The target is ribosomal-protein-alanine N-acetyltransferase from Thermoprotei.

Target sequence: MASYSSLRADKGLILQKHVNVSVREARKEELEDILVIENLSFKDPYPLFILEFYLKLCPETFLVAEHNGKVVGFVIGLKRGWGWGHIISIAVHPSFRGRGIGKTLMVECIKRLSSMGTKRIRLEVRVSNEKAIRLYKELGFEIKDVLPRYYKDGEDAYLMVLDLGNVQ

Starting nanobody, numbered sequentially along the chain: QLQLVESGGGLVQAGGSMRLSCAASGSITMAVVGWHRQAPGKQRELVAAISIGDIVYDDSVKGRFTISRDNTKNTVYLQMNSLKVEDTAVYYCARTGNGDPSTYYWGQGTQVTVSS

All structures and outcomes here are computed rather than measured, so real binding may differ.

## Trial 1: G34Y

The predicted outcome for G34Y, with the starting design as the reference, is a large loss. Binder G34, in CDR1, has no consistent contact with the target, and the tyrosine variant cannot be placed reliably against it. There may be no room for a ring where glycine sits, but no trustworthy contacts confirm this. The swap is dropped.

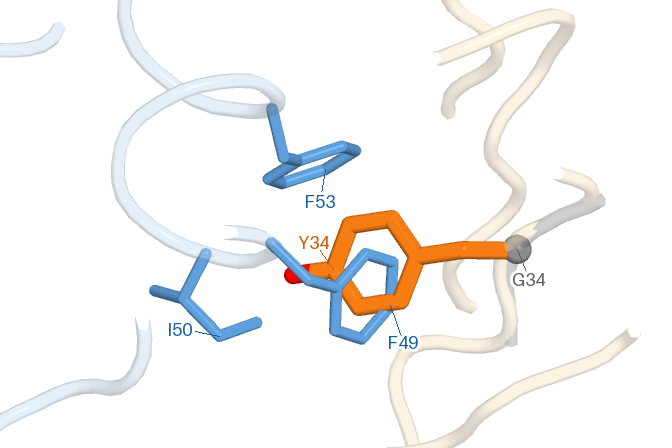
G34Y laid onto the earlier design's pose, with the old residue gray, the new side chain orange and target F49, I50 and F53 blue. In every panel, a dashed line is a polar contact in that particular model; the text follows the consensus of the predictions, so the two can differ.

## Trial 2: P101L

With P101L included, the binder is expected to outbind the reference. The CDR3 proline rests against target Y46, and leucine keeps that contact while also reaching target Y54. A longer, more flexible hydrophobic side chain probably covers these aromatic rings better. This variant becomes the reference.

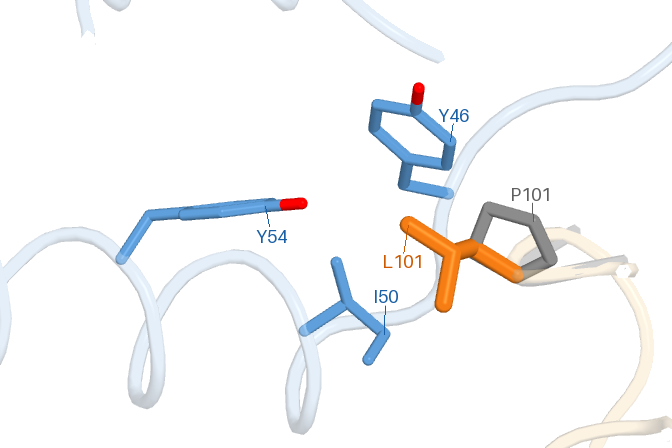
P101L with target Y46, I50 and Y54.

## Trial 3: S51R

The computed binding outlook for S51R is positive. In CDR2, serine only grazes target F53, whereas arginine lies against it, and binder A94 picks up a contact with target F49. Arginine's long chain and flat charged head suit an aromatic surface, which seems to outweigh the cost of sitting near the positive charge of target R80. S51R joins P101L in the reference.

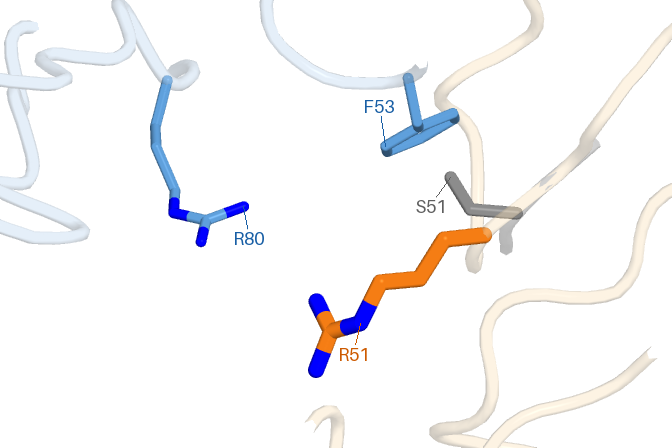
S51R with target F53 and R80.

## Trial 4: D58Y

The D58Y variant is modelled as a worse binder than the reference. Binder D58, in CDR2, forms a salt bridge with target K56, while tyrosine only brushes target K28 and K56. Binder L46 also loses its contact with that K56. A neutral ring is probably a poor substitute for a negative charge beside these lysines. D58 stays.

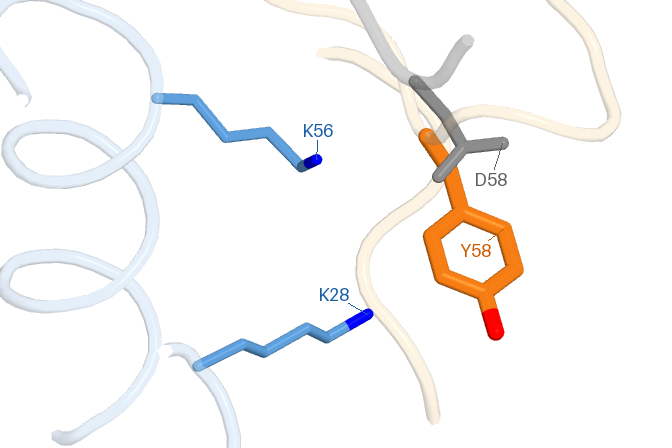
D58Y with target K28 and K56.

## Trial 5: A49T

The read on A49T is a large loss in predicted affinity. Binder A49, in CDR2, sits against target F53, and with threonine there is no dependable model of the complex. Alanine's methyl group may fill a space too tight for a branched, partly polar side chain, though this is inferred from the old contact alone. The swap is dropped.

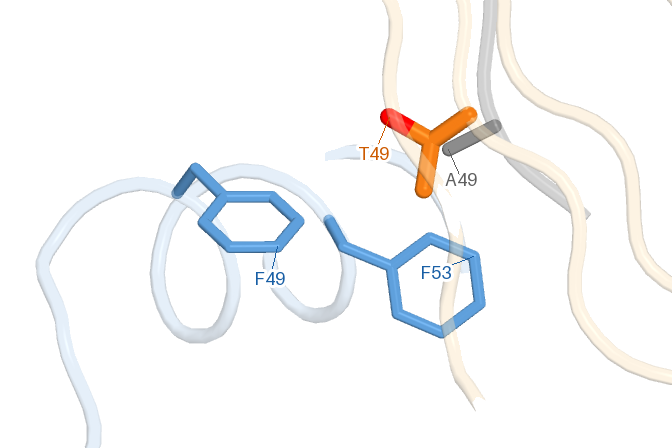
A49T with target F49 and F53.

## Trial 6: S102Y

Should S102Y be adopted, the target is predicted to be held far more weakly. Binder S102, in CDR3, touches target D44 and hydrogen bonds to target K152. Tyrosine spreads across target M1, D44, Y46 and K152 but lacks the hydrogen bond. Meanwhile, target F49 trades its contact with binder A94 for one with binder L46. Broader coverage apparently cannot replace a small, well-placed polar group at this charged loop surface. S102 stays.

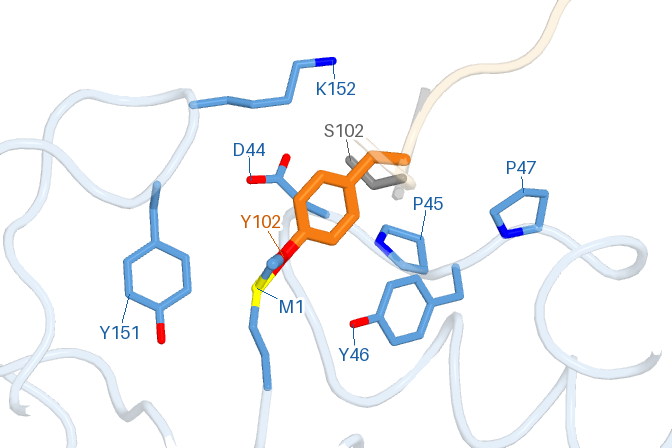
S102Y with target M1, D44, P45, Y46, P47, Y151 and K152.

## Trial 7: I50R

Against the reference, the predicted outcome for I50R is a wash. This CDR2 position only skims target F53 with either side chain, which may explain why such a change in chemistry matters so little. Binder L46 and A49 gain contacts with target F49, to no evident benefit. The swap is not carried forward.

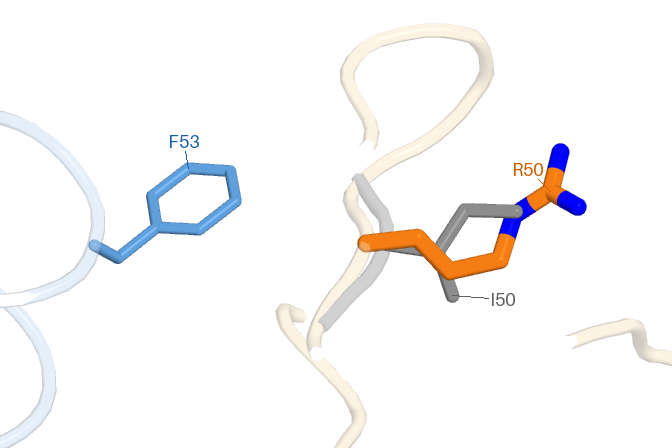
Binder I50R with target F53.

## Trial 8: D100L

With D100L in place, the binder is expected to fall far short of the reference. Binder D100, in CDR3, lies against target K152 and forms a salt bridge with it. Leucine, of similar size, still touches the lysine but cannot pair with its charge. The value of this position therefore seems to lie in the salt bridge. D100 stays.

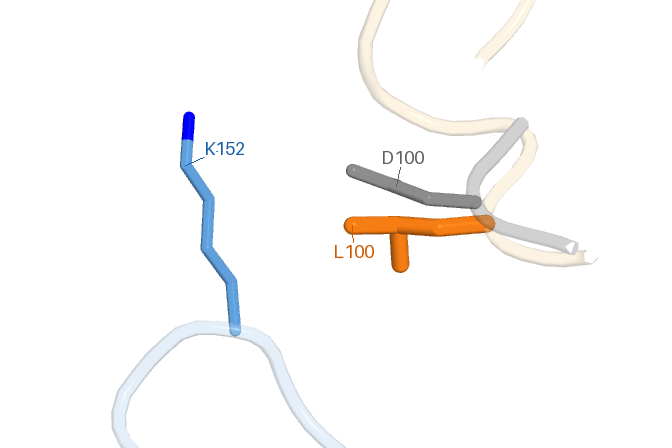
D100L with target K152.

## Trial 9: I55M

For I55M, the computed binding outlook is neutral. Binder I55, in CDR2, makes only a glancing contact with target L57, and methionine has no lasting contact at all. Exchanging hydrophobic residues at the fringe of the interface probably leaves little to gain or lose. The reference is unchanged.

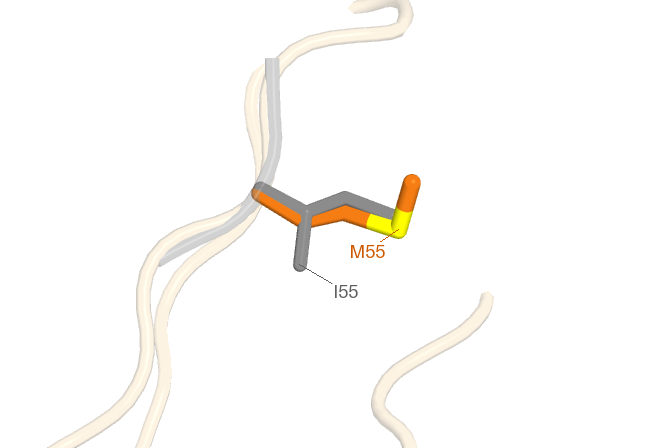
I55M, with no target residue near enough to draw.

## Trial 10: Y104I

The Y104I variant is modelled as a better binder than the reference. Both side chains at this CDR3 position meet target P47 and F49, but their surroundings change. Binder H36 gains a hydrogen bond to target E52, and binder L46 and A49 settle against target F49. In exchange, binder L46 leaves target K56, and binder L101 leaves target Y54. The smaller isoleucine may let the binder seat more snugly around F49 while keeping the patch hydrophobic. The reference is now S51R/P101L/Y104I.

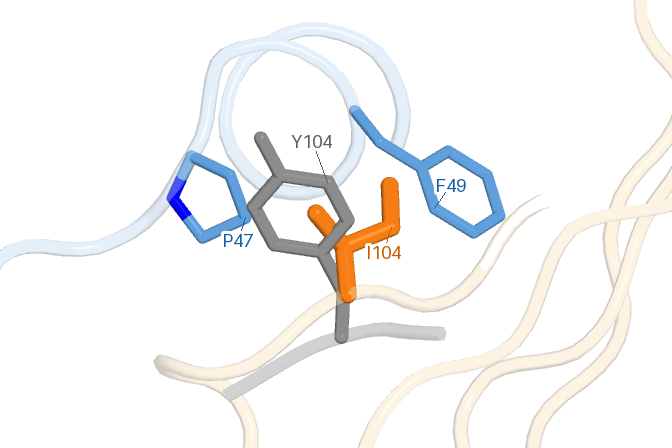
Y104I with target P47 and F49.

## Trial 11: T29S

The read on T29S is no real difference in predicted affinity. Neither threonine nor serine at this CDR1 position keeps in contact with the target, so the missing methyl group presumably does not affect the interface. The swap is not kept.

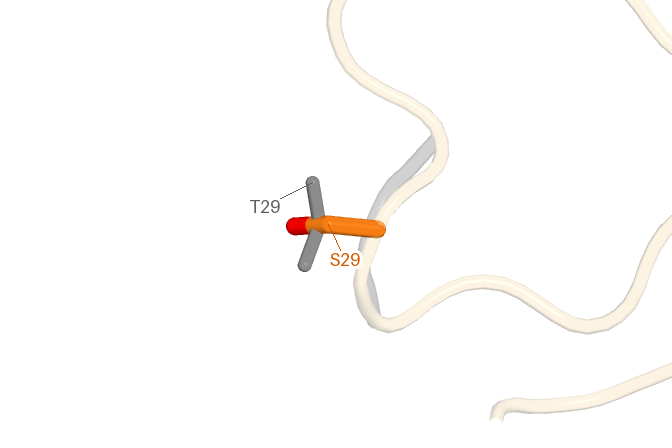
T29S, with no target residue close enough to show.

## Trial 12: A94W

Should A94W be adopted, the modelled hold on the target is much weaker. Binder A94, in CDR3, touches target F49, and tryptophan extends to target I50 as well. Binder L46 regains target K56, binder L101 regains target Y54, and binder W106 meets target F49. However, binder V32 and L46 come away from F49, and the hydrogen bond from binder H36 to target E52 disappears. The bulky indole probably disturbs the fit around F49 more than its new contacts can repay. The swap is dropped.

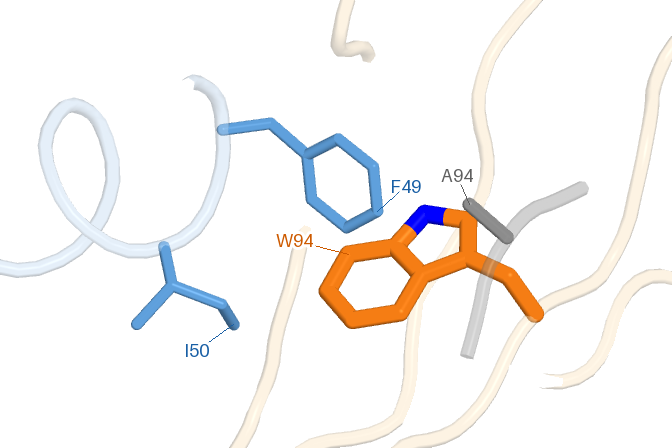
A94W with target F49 and I50.

## Trial 13: V56I

The predicted outcome for V56I, compared with the reference, is a wash. Valine and isoleucine at this CDR2 position both lie against target F53, K56 and L57. Elsewhere, binder L101 recovers target Y54, while binder H36 loses its hydrogen bond to target E52. The site appears to accept an extra carbon without profiting from it. V56 stays.

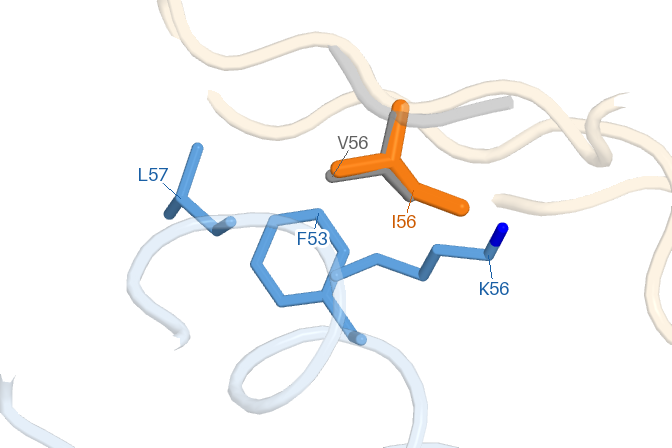
V56I with target F53, K56 and L57.

## Trial 14: A94V/R95M/L101Y

With A94V/R95M/L101Y included, the binder is expected to outbind the reference. All of these swaps are in CDR3. Binder V94 keeps alanine's contact with target F49. Binder R95 only grazes F49, and M95 has no consistent target contact. Binder Y101 lies against target Y46 and I50, as leucine does in the reference.

The new contacts arise elsewhere: binder H36 rests against target E52, binder R51 hydrogen bonds to target Y54, and binder T96 reaches target F49. Valine may fill space that tryptophan overfills, and tyrosine may suit the aromatic target Y46, but no swap is tested alone, so none can take the credit. All three enter the reference.

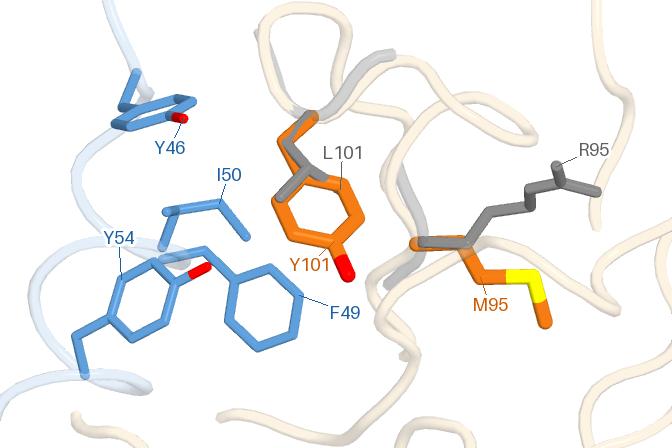
R95M/L101Y with target Y46, F49, I50 and Y54.

## Trial 15: V32Y

The computed binding outlook for V32Y is strongly negative. In CDR1, valine and tyrosine both touch target F49, I50 and F53. Binder D54 gains a contact with target F53 and a salt bridge with target R80, and binder W106 meets F49. Against that, binder H36 loses both its hydrogen bond and its close fit with target E52, and binder L46 leaves F49. As with A94W, a large ring seems to pry the binder's framework away from the target helix. V32 stays.

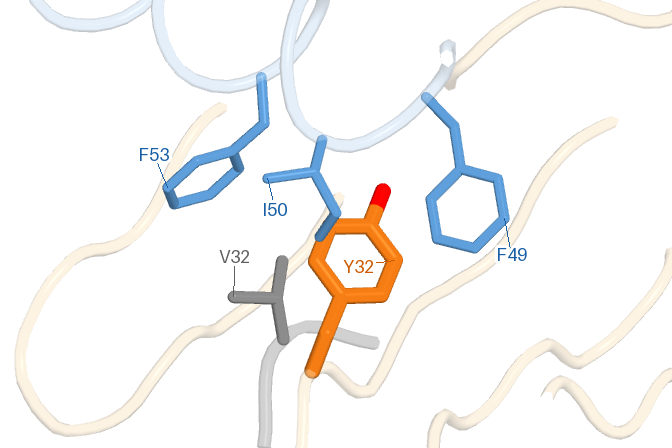
V32Y with target F49, I50 and F53.

## Trial 16: S102D

The S102D variant is modelled as a worse binder than the reference. Aspartate replaces serine's hydrogen bond to target K152 with a salt bridge, but it also puts a negative charge against target D44. Binder T103 loses its own hydrogen bond to K152. Repulsion and the disturbed bonding probably outweigh the new ion pair. Together with S102Y, this suggests that the position suits a small, uncharged polar residue. S102 stays.

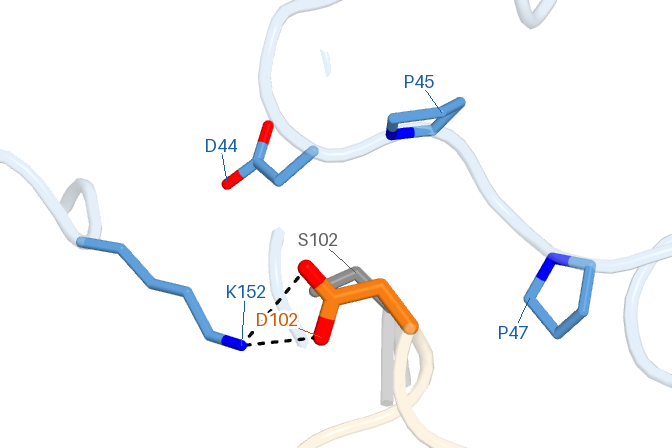
S102D with target D44, P45, P47 and K152.

## The final design

The best design is the variant from trial 14, which differs from the start by S51R/A94V/R95M/P101Y/Y104I. It is predicted to bind far better than the starting nanobody, and its interface is modelled with confidence.

Final sequence: QLQLVESGGGLVQAGGSMRLSCAASGSITMAVVGWHRQAPGKQRELVAAIRIGDIVYDDSVKGRFTISRDNTKNTVYLQMNSLKVEDTAVYYCVMTGNGDYSTIYWGQGTQVTVSS

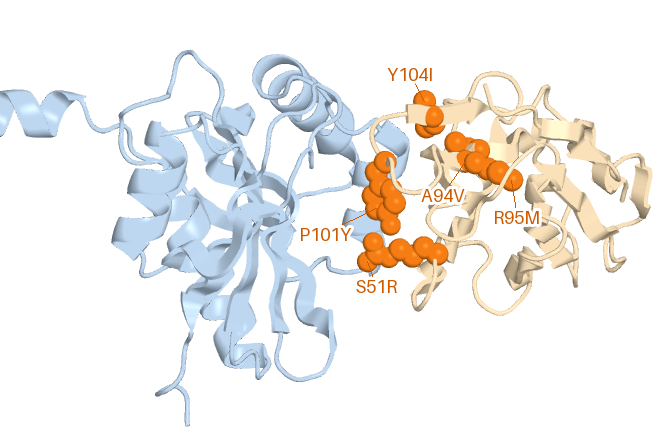
The whole final complex, with the target pale blue, the binder pale orange and the side chains that differ from the start as orange spheres.

## What this target wants from a binder

The predictions favor compact side chains around the hydrophobic helix face formed by target F49, I50 and F53. Binder V32, A49, V56, V94 and T96 cover this face, while framework H36 and L46 meet target F49 and E52. Beside target P47 and F49, isoleucine is preferred to tyrosine at binder position 104. Longer side chains are favored at binder position 51, where arginine reaches target F53 and Y54, and at 101, where leucine or tyrosine covers target Y46.

Around target K152, the predictions favor a negative charge at binder position 100, supported by hydrogen bonds from binder S102 and T103. Acidic residues also suit target K28 and K56. Aspartate is preferred to tyrosine at binder position 58, although in the final model the salt bridges to these lysines come from binder E45 and D59.

The predictions argue against large aromatic residues at binder positions 32, 34, 94 and 102, and against even the modest step from alanine to threonine at 49. They also disfavor removing the charge of binder D100 or adding an acid at 102, next to target D44. Overall, they favor preserving the close fit around target F49 and the polar bonds to target E52 and K152 over adding contacts at their expense.